Nanobody mutations against a LytR/AlgR family response regulator

The target was a DNA-binding LytR/AlgR family response regulator from Arcicella.

Target sequence: MKKLYLTKSSQIALNEILYLKSDENYTTVHTTNQERLLVARTLRVMQERINDEFTFIRISNNHVVNIHFMNGWRKEDKKLLIILEDGQELIVSRRRISDFREAIRKTPKAILLKKKQSQVKNIKTL

Starting nanobody sequence: EVQLVESGGGLVKPGGSLRLSCAASGFTLSTDSMAWFRQAPGKEREFVSAILRSGSRIYADSVKGRFTISRDNAKNSLYLQMNSLRAEDTAVYYCARGPIDVIYTSGKSMKYWGQGTLVTVSS

Co-folded model of the target and the binder:
């Protein structure tokens, strides 16, 4: 069971993480059980500790998303939006679109096919 | 014996200000993460503000820009300055002590709680 160390004595399982959001000088970890953890570490440090760029994708300066909880993505007016399981939509920053496409391309097809098959209309191939 | 005692609550009109205090004893306040939570009648306890051991200050979206958390290490006390008060700020406010640099917004990580101080914002 892979885990993210939050502090010296505190950790959370990676499969419980929906996404991470940078808020000034701290990171909010959004969990699958609706709990939020406020951690006094930057998003860069947290992403380095996760060390799993294929599952946890940086989509902007402020967000890292767990691909297993992403329902899909769509384009709108040249913007690329990520759709999370809870219905939230997050914008992929323009400078990170190429990195996002690369991460999706490296994602096992079985994972992507399940997401597409479970999606409502508006899911487009990148 | 660890004790947290809140004070400074009261009745105030909308737009008014109050300053809450939390006197800590039995531990050194600056070594832990400290937080304010509140509970309105009929609602679940909700996170208001925290000051982490690192000194980072965190606010719920509903109070950001209006409330300021601070601590005074010499007096071993935690404060919450509440400005531009609104009716929805009416609640019992609790001081709480938790682990070092992580706070769960449900409050489940907090080990010690004060008894609370009532803030009523009413015309």
């Amino acid at each position: 069971m892979k885990k993210l160390y939050l502090t010296k004595s505190s950790q959370i399982a990676l499969n419980e993480i929906l996404y991470l959001k940078s808020d000034e000088n701290y990171t909010t970890v959004h969990t699958t059980n609706q709990e939020r953890l406020l951690v006094a570490r930057t998003l860069r440090v947290m992403q380095e500790r996760i060390n799993d760029e294929f599952t946890f994708i940086r989509i902007s300066n402020n967000h890292v998303v767990n691909i297993h909880f992403m329902n899909g993505w769509r384009k709108e007016d040249k913007k690329l939006l990520i759709i999370l399981e809870d219905g939230q939509e997050l914008i992929v920053s323009r400078r990170r679109i190429s990195d996002f496409r690369e991460a999706i391309r490296k994602t096992p097809k079985a994972i992507l096919l399940k997401k597409k098959q479970s999606q409502v209309k508006n899911i487009k191939t990148l | 014996e660890v004790q947290l005692v809140e004070s400074g609550g009261g009745l105030v009109k909308p737009g008014g200000s109050l300053r809450l205090s939390c006197a800590a004893s039995g531990f050194t306040l600056s070594t832990d993460s400290m937080a304010w939570f509140r509970q309105a009648p009929g609602k679940e306890r909700e996170f208001v503000s925290a000051i982490l051991r690192s000194g980072s200050r965190i606010y719920a979206d509903s109070v950001k820009g209006r409330f300021t958390i601070s601590r005074d290490n010499a007096k071993n006390s935690l404060y919450l300055q509440m400005n531009s008060l609104r009716a929805e700020d009416t609640a019992v406010y609790y001081c709480a002590r938790g682990p070092i640099d992580v706070i769960y917004t449900s409050g489940k990580s907090m080990k010690y709680w004060g008894q609370g101080t009532l803030v009523t914002v009413s015309s």

All structures and binding outcomes here were computed predictions, untested by experiment.

Design 1. In the Ile103Leu/Tyr104Phe/Thr105Ser variant, the predicted interaction with the target was greatly weakened. In the parent sequence, these CDR3 residues lay along a target strand, with Ile103 and Thr105 hydrogen bonded backbone to backbone with its Leu38 and Arg36, and Tyr104 against its Glu35 and Leu37. Although each mutation was conservative, the variant could not be placed reliably.

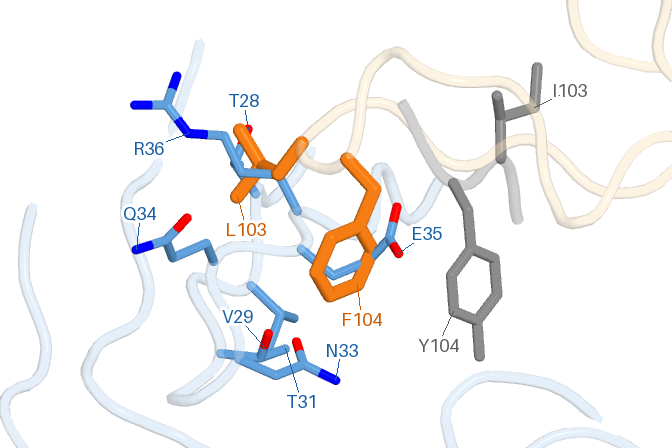
Tyr104Phe and Ile103Leu overlaid on the parent pose, with old side chains gray, new ones orange and target residues, including Glu35 and Arg36, blue. Here and below, any dashes link polar atoms that lie close in one sampled model; the text counts only contacts that most of the models share.

Design 2. The computed binding call for Ser56Ile/Ile58Val/Met110Tyr was a loss. In CDR2, Ser56 had grazed target Asn25 and Ile58 had rested on target Tyr26 and Leu38, while Met110 in CDR3 had no lasting contact. The variant's binding position was uncertain, leaving the cause unresolved.

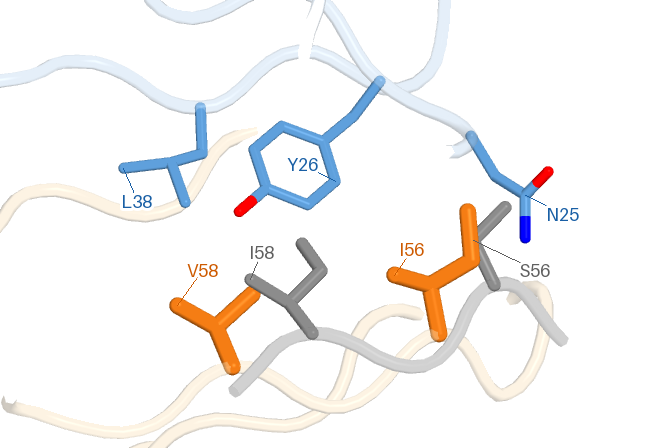
Ile58Val and Ser56Ile with target Asn25, Tyr26 and Leu38.

Design 3. With Asp101Phe/Val102Tyr installed, the nanobody was predicted to be a far inferior binder. In CDR3, Asp101 had formed a salt bridge with target Arg41, and Val102 had nestled against target Leu6, Thr7 and Val39. No dependable complex emerged, perhaps because the aromatic rings removed a useful charge and crowded the site.

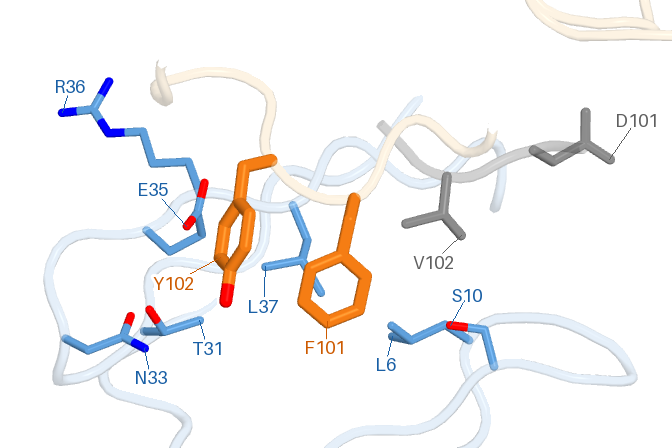
Asp101Phe/Val102Tyr overlaid on the parent pose, with target Leu6, Ser10 and Leu37.

Design 4. Leu52Ile, compared with the parent sequence, was predicted to preserve affinity. This CDR2 residue kept its contact with target Ala40 and added one with Tyr26. Rearranging the same hydrophobic volume apparently offered little, and the mutation was not kept.

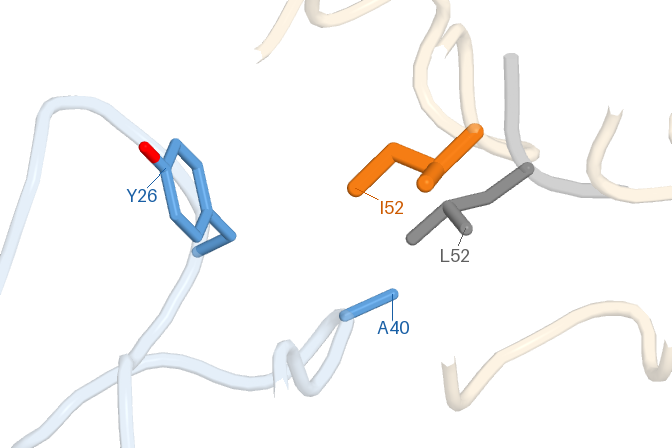
Leu52Ile with target Tyr26 and Ala40.

Design 5. In the Ser56Tyr variant, the modelled interaction was preserved. Where serine had only brushed target Asn25, tyrosine hydrogen bonded to target Glu24 and leaned on Tyr26. The added contacts brought no clear benefit, so Ser56 stayed.

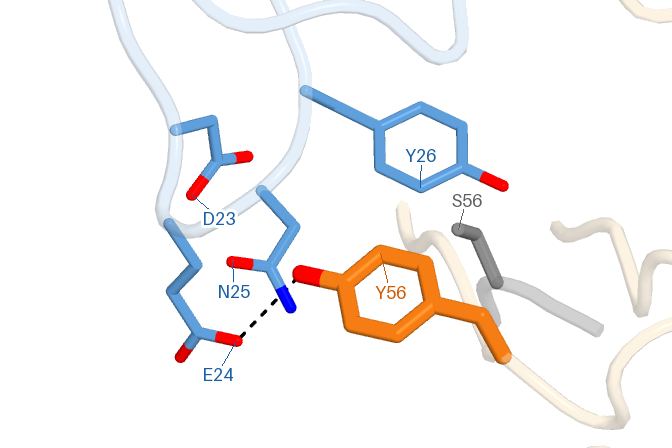
Ser56Tyr with target Glu24, Asn25 and Tyr26.

Design 6. The predicted binding call for Leu52Phe was a large gain. Leucine had reached only target Ala40, whereas phenylalanine also covered Tyr26, Leu38 and Val39. Its broad, flat ring probably fitted this largely hydrophobic patch more fully than leucine or isoleucine could. This design became the parent sequence.

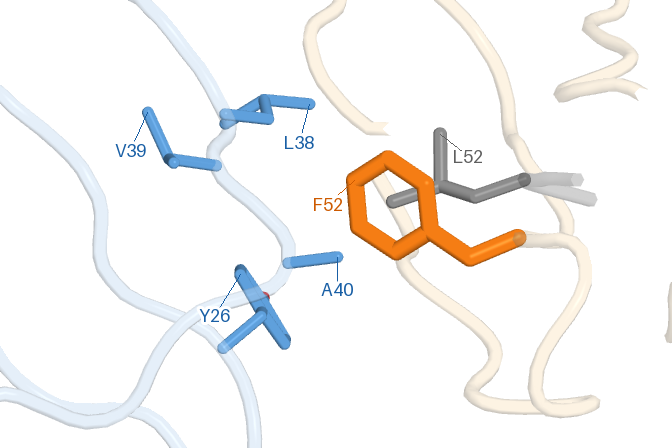
Leu52Phe with target Tyr26, Leu38, Val39 and Ala40.

Design 7. With Phe52Leu/Ile103Leu/Tyr104Phe installed, the nanobody was expected to bind far more weakly. The mutations removed the favorable ring at 52 and altered the CDR3 side chains lying on target Glu35, Leu37 and Leu38. No reliable pose remained; since the starting design had one with Leu52, the CDR3 changes probably contributed.

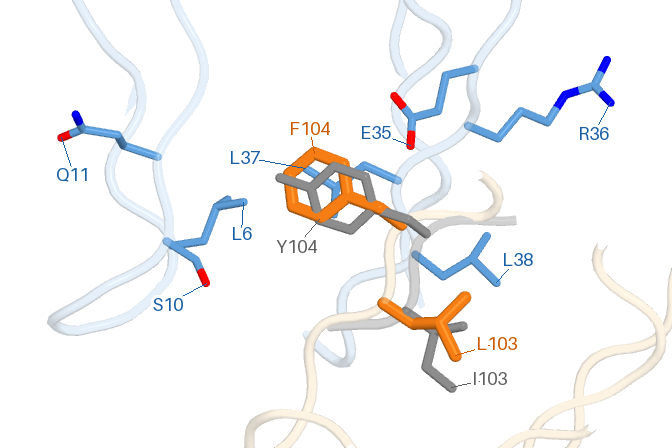
Tyr104Phe and Ile103Leu with target Glu35, Leu37 and Leu38.

Design 8. Ile58Leu was predicted to reduce affinity relative to the parent sequence. Leucine still touched target Tyr26 and Leu38, but binder Phe52 lost contact with target Tyr26 and Val39. Moving the side chain's branch point may have disturbed the neighboring ring.

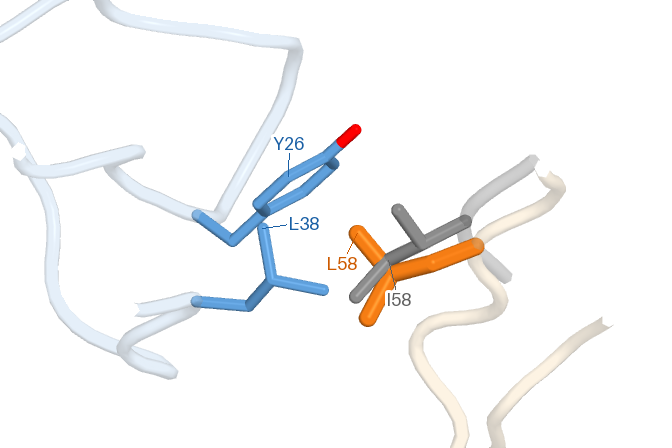
Ile58Leu with target Tyr26 and Leu38.

Design 9. In the Phe52Val/Asp101Leu/Ile103Leu variant, the computed interaction was much weaker, with no trustworthy pose. Valine lacked the reach of Phe52, leucine at 101 could not form the salt bridge to target Arg41, and the side chain at 103, previously on target Leu38, changed shape. Any of these could have mattered.

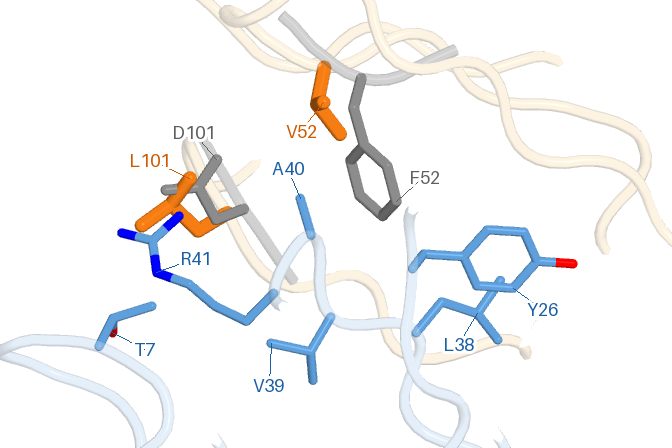
Asp101Leu and Phe52Val with target Tyr26, Ala40 and Arg41.

Design 10. The modelled binding call for Phe52Trp/Tyr104Val/Thr105Lys was a large loss. Tryptophan retained target Leu38 and Ala40 but missed Tyr26 and Val39, while Val104 still met target Glu35 and Leu37. Lys105 kept the backbone pairing with target Arg36 but lost threonine's other hydrogen bonds, and binder Ser106 lost its backbone bond to target Glu35. A positive charge beside that arginine may also have hurt.

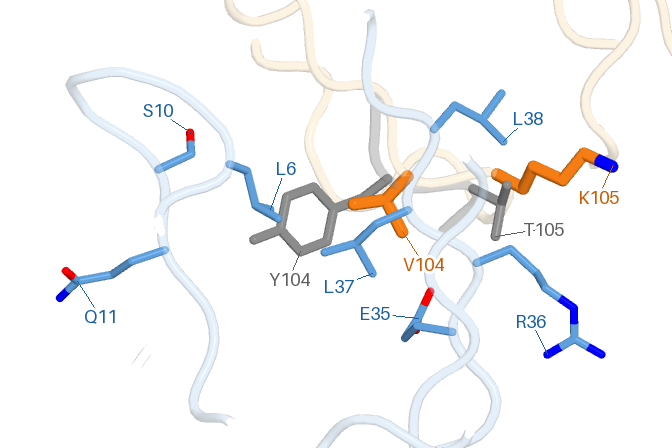
Thr105Lys and Tyr104Val with target Glu35, Arg36, Leu37 and Leu38.

Design 11. With Ile103Thr alone installed, the nanobody was predicted to be a much poorer binder. Isoleucine had met target Leu38 through both backbone and side chain, and the variant could not be positioned with confidence. Threonine keeps the beta branching that suits a strand but is smaller and polar, suggesting that hydrophobic bulk mattered here, for contact or for loop shape.

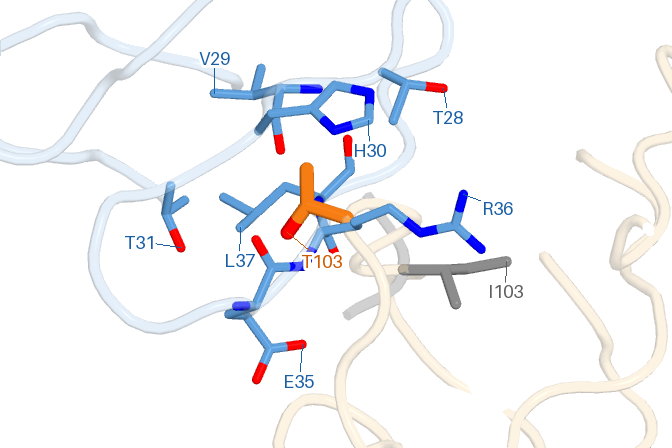
Ile103Thr overlaid on the parent pose, with target Glu35, Arg36 and Leu37.

Design 12. Arg57Tyr/Thr105Gln/Ser106Glu, compared with the parent sequence, was predicted to reduce affinity sharply. Arg57 in CDR2 had hardly reached target Tyr26, but Thr105 and Ser106 in CDR3 had both hydrogen bonded to target Glu35. A glutamate at 106 could repel that residue, although the variant's pose was too uncertain to tell.

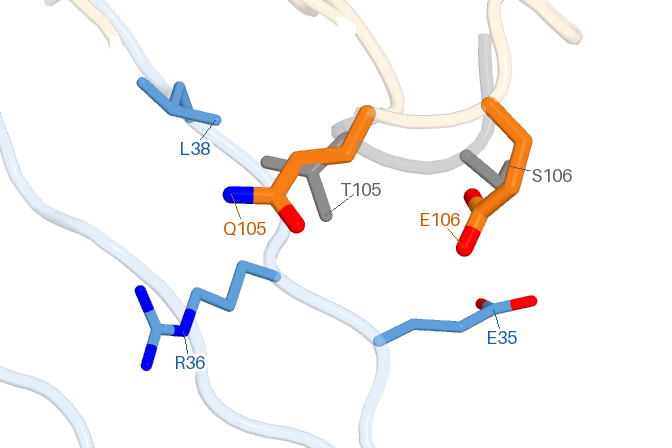
Thr105Gln and Ser106Glu with target Glu35, Arg36 and Leu38.

Design 13. In the Ile58Val/Val102Leu variant, the predicted interaction was strengthened. Val58 still sat on target Tyr26 and Leu38, and Leu102 on target Leu6 and Thr7, while binder positions 52 and 102 both lost touch with target Val39. These contacts did not explain the gain. Both mutations entered the parent sequence.

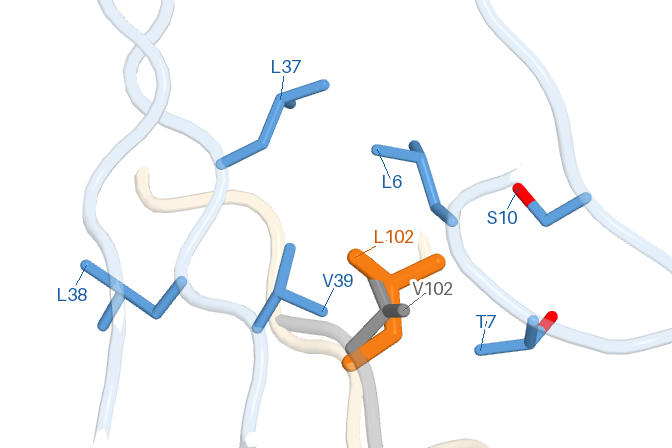
Val102Leu with target Leu6, Thr7 and Val39.

Design 14. The computed binding call for Ser56Thr/Ile103Thr/Ser106Asn was a heavy loss, and no convincing complex was found. Ser56 had been marginal, whereas Ile103 had engaged target Leu38 and Ser106 had bonded to target Glu35. Given design 11, Ile103Thr may have been enough to cause the drop.

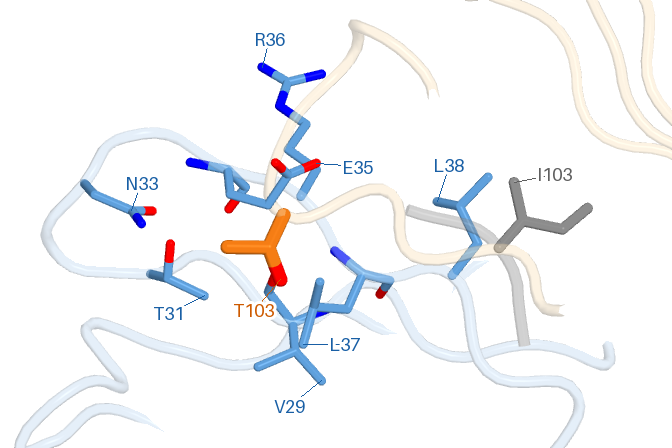
Ile103Thr overlaid on the parent pose, with target Arg36, Leu37 and Leu38.

Design 15. With Ser56Ile/Leu102Val/Thr105Leu installed, the nanobody was predicted to be a superior binder. Ile56 now settled against target Asn25, and the restored Val102 kept target Leu6 and Thr7. Leu105 retained the backbone pairing with target Arg36 and the packing against Arg36 and Leu38, but gave up threonine's other hydrogen bonds. Elsewhere, binder Phe52 and Ile103 lost side-chain contact with target Tyr26 and Leu38, respectively. Added nonpolar surface may have outweighed these losses, though no mutation was isolated. This became the parent sequence.

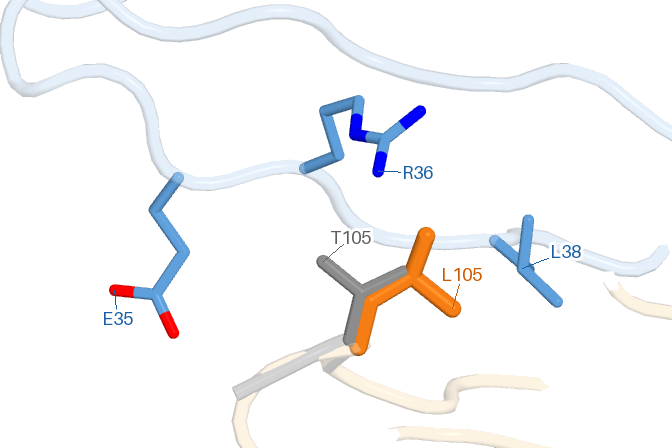
Thr105Leu with target Glu35, Arg36 and Leu38.

Design 16. Val58Tyr was predicted to lower affinity relative to the parent sequence. Like valine, tyrosine touched target Tyr26 and Leu38, so the contacts alone gave no explanation. Together with Ile58Leu, the result suggested a preference for a compact, beta-branched side chain.

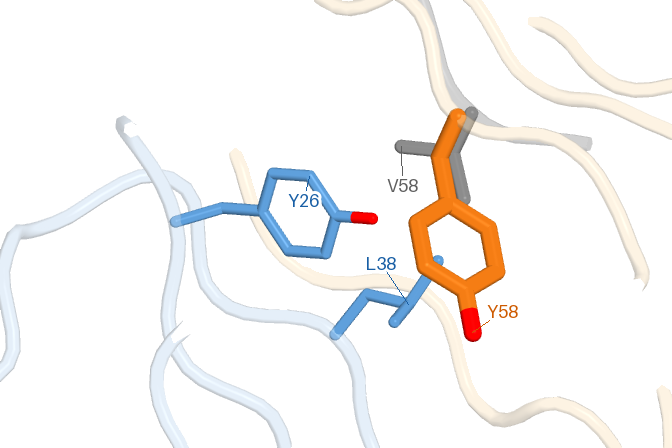
Val58Tyr with target Tyr26 and Leu38.

Design 17. In the Ile56Leu/Leu105Glu/Lys108Phe variant, the modelled interaction was severely weakened. Leu56 added contacts with target Tyr26 and Ala40, and Glu105 gained a salt bridge to target Arg36. However, Lys108 in CDR3 had formed a salt bridge with target Glu35, and phenylalanine found no stable partner. That loss, or placing a charge against target Leu38, may have outweighed the additions.

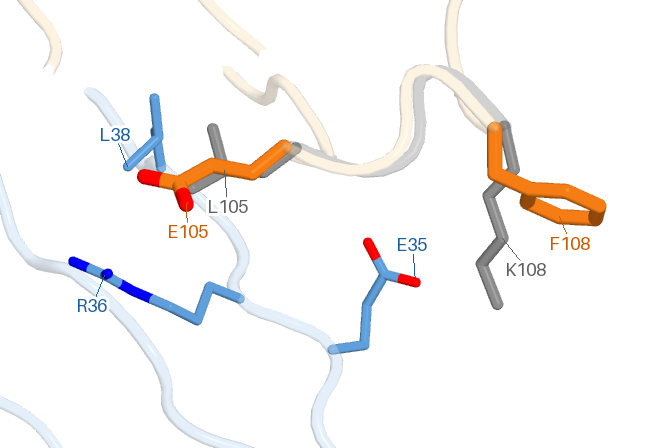
Leu105Glu and Lys108Phe with target Glu35, Arg36 and Leu38.

Design 18. The predicted binding call for Phe52Asn/Val58Thr/Leu105Ser was a large loss. Asn52, Thr58 and Ser105 made new hydrogen bonds, including ones to target Tyr26, Asp23 and Glu35, respectively. Yet binder positions 52 and 105 both withdrew from target Leu38, and 52 also left Ala40. Polar bonds, which compete with water, apparently could not replace the hydrophobic cover.

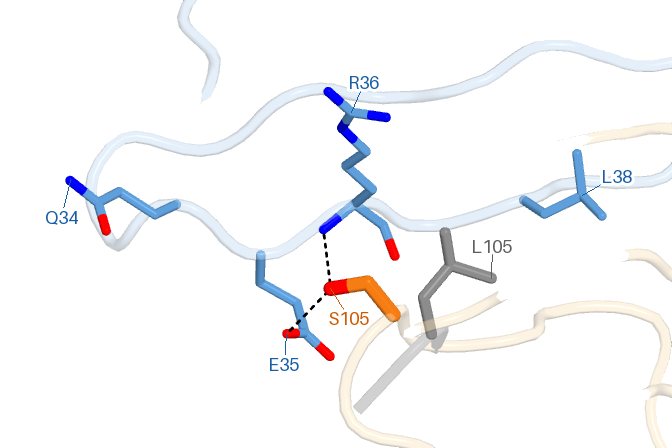
Leu105Ser with target Glu35, Arg36 and Leu38.

The best overall was design 15, which carried Leu52Phe/Ser56Ile/Ile58Val/Thr105Leu relative to the start. It was predicted to bind far better than the starting nanobody, through a confidently modelled interface.

Final sequence: EVQLVESGGGLVKPGGSLRLSCAASGFTLSTDSMAWFRQAPGKEREFVSAIFRSGIRVYADSVKGRFTISRDNAKNSLYLQMNSLRAEDTAVYYCARGPIDVIYLSGKSMKYWGQGTLVTVSS

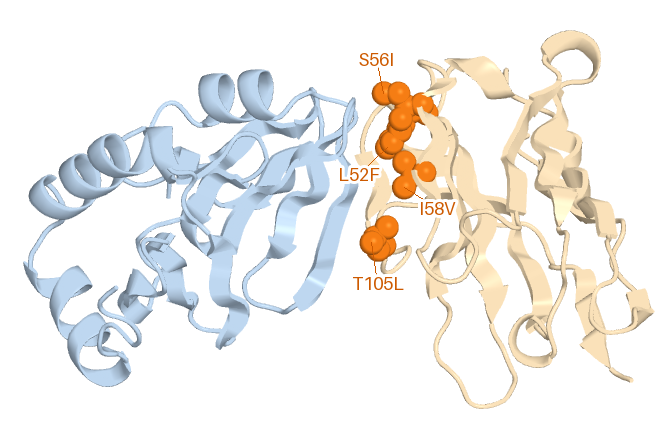
The final complex, with the target pale blue, the binder pale orange and side chains that differ from the start as orange spheres.

The predictions favored a binder whose CDR3 backbone, at positions 101, 103 and 105, paired with target Ala40, Leu38 and Arg36. Along that stretch they favored isoleucine at 103, valine or leucine at 102 against target Leu6 and Thr7, and leucine or threonine at 105. The best design also kept Tyr104 on target Glu35 and Leu37, Asp101 opposite target Arg41, and Ser106 and Lys108 at target Glu35, although these were only ever mutated in combinations.

They also favored hydrophobic cover around target Leu38, supplied by framework Phe47, valine or isoleucine at 58, and phenylalanine at 52, the clearest single gain. Position 56 was permissive, accepting serine, tyrosine or isoleucine. The models disfavored threonine at 103 and leucine or tyrosine at 58, along with combinations that put leucine at 103, removed the charge at 101 or 108, charged position 105, or made the hydrophobic cover polar.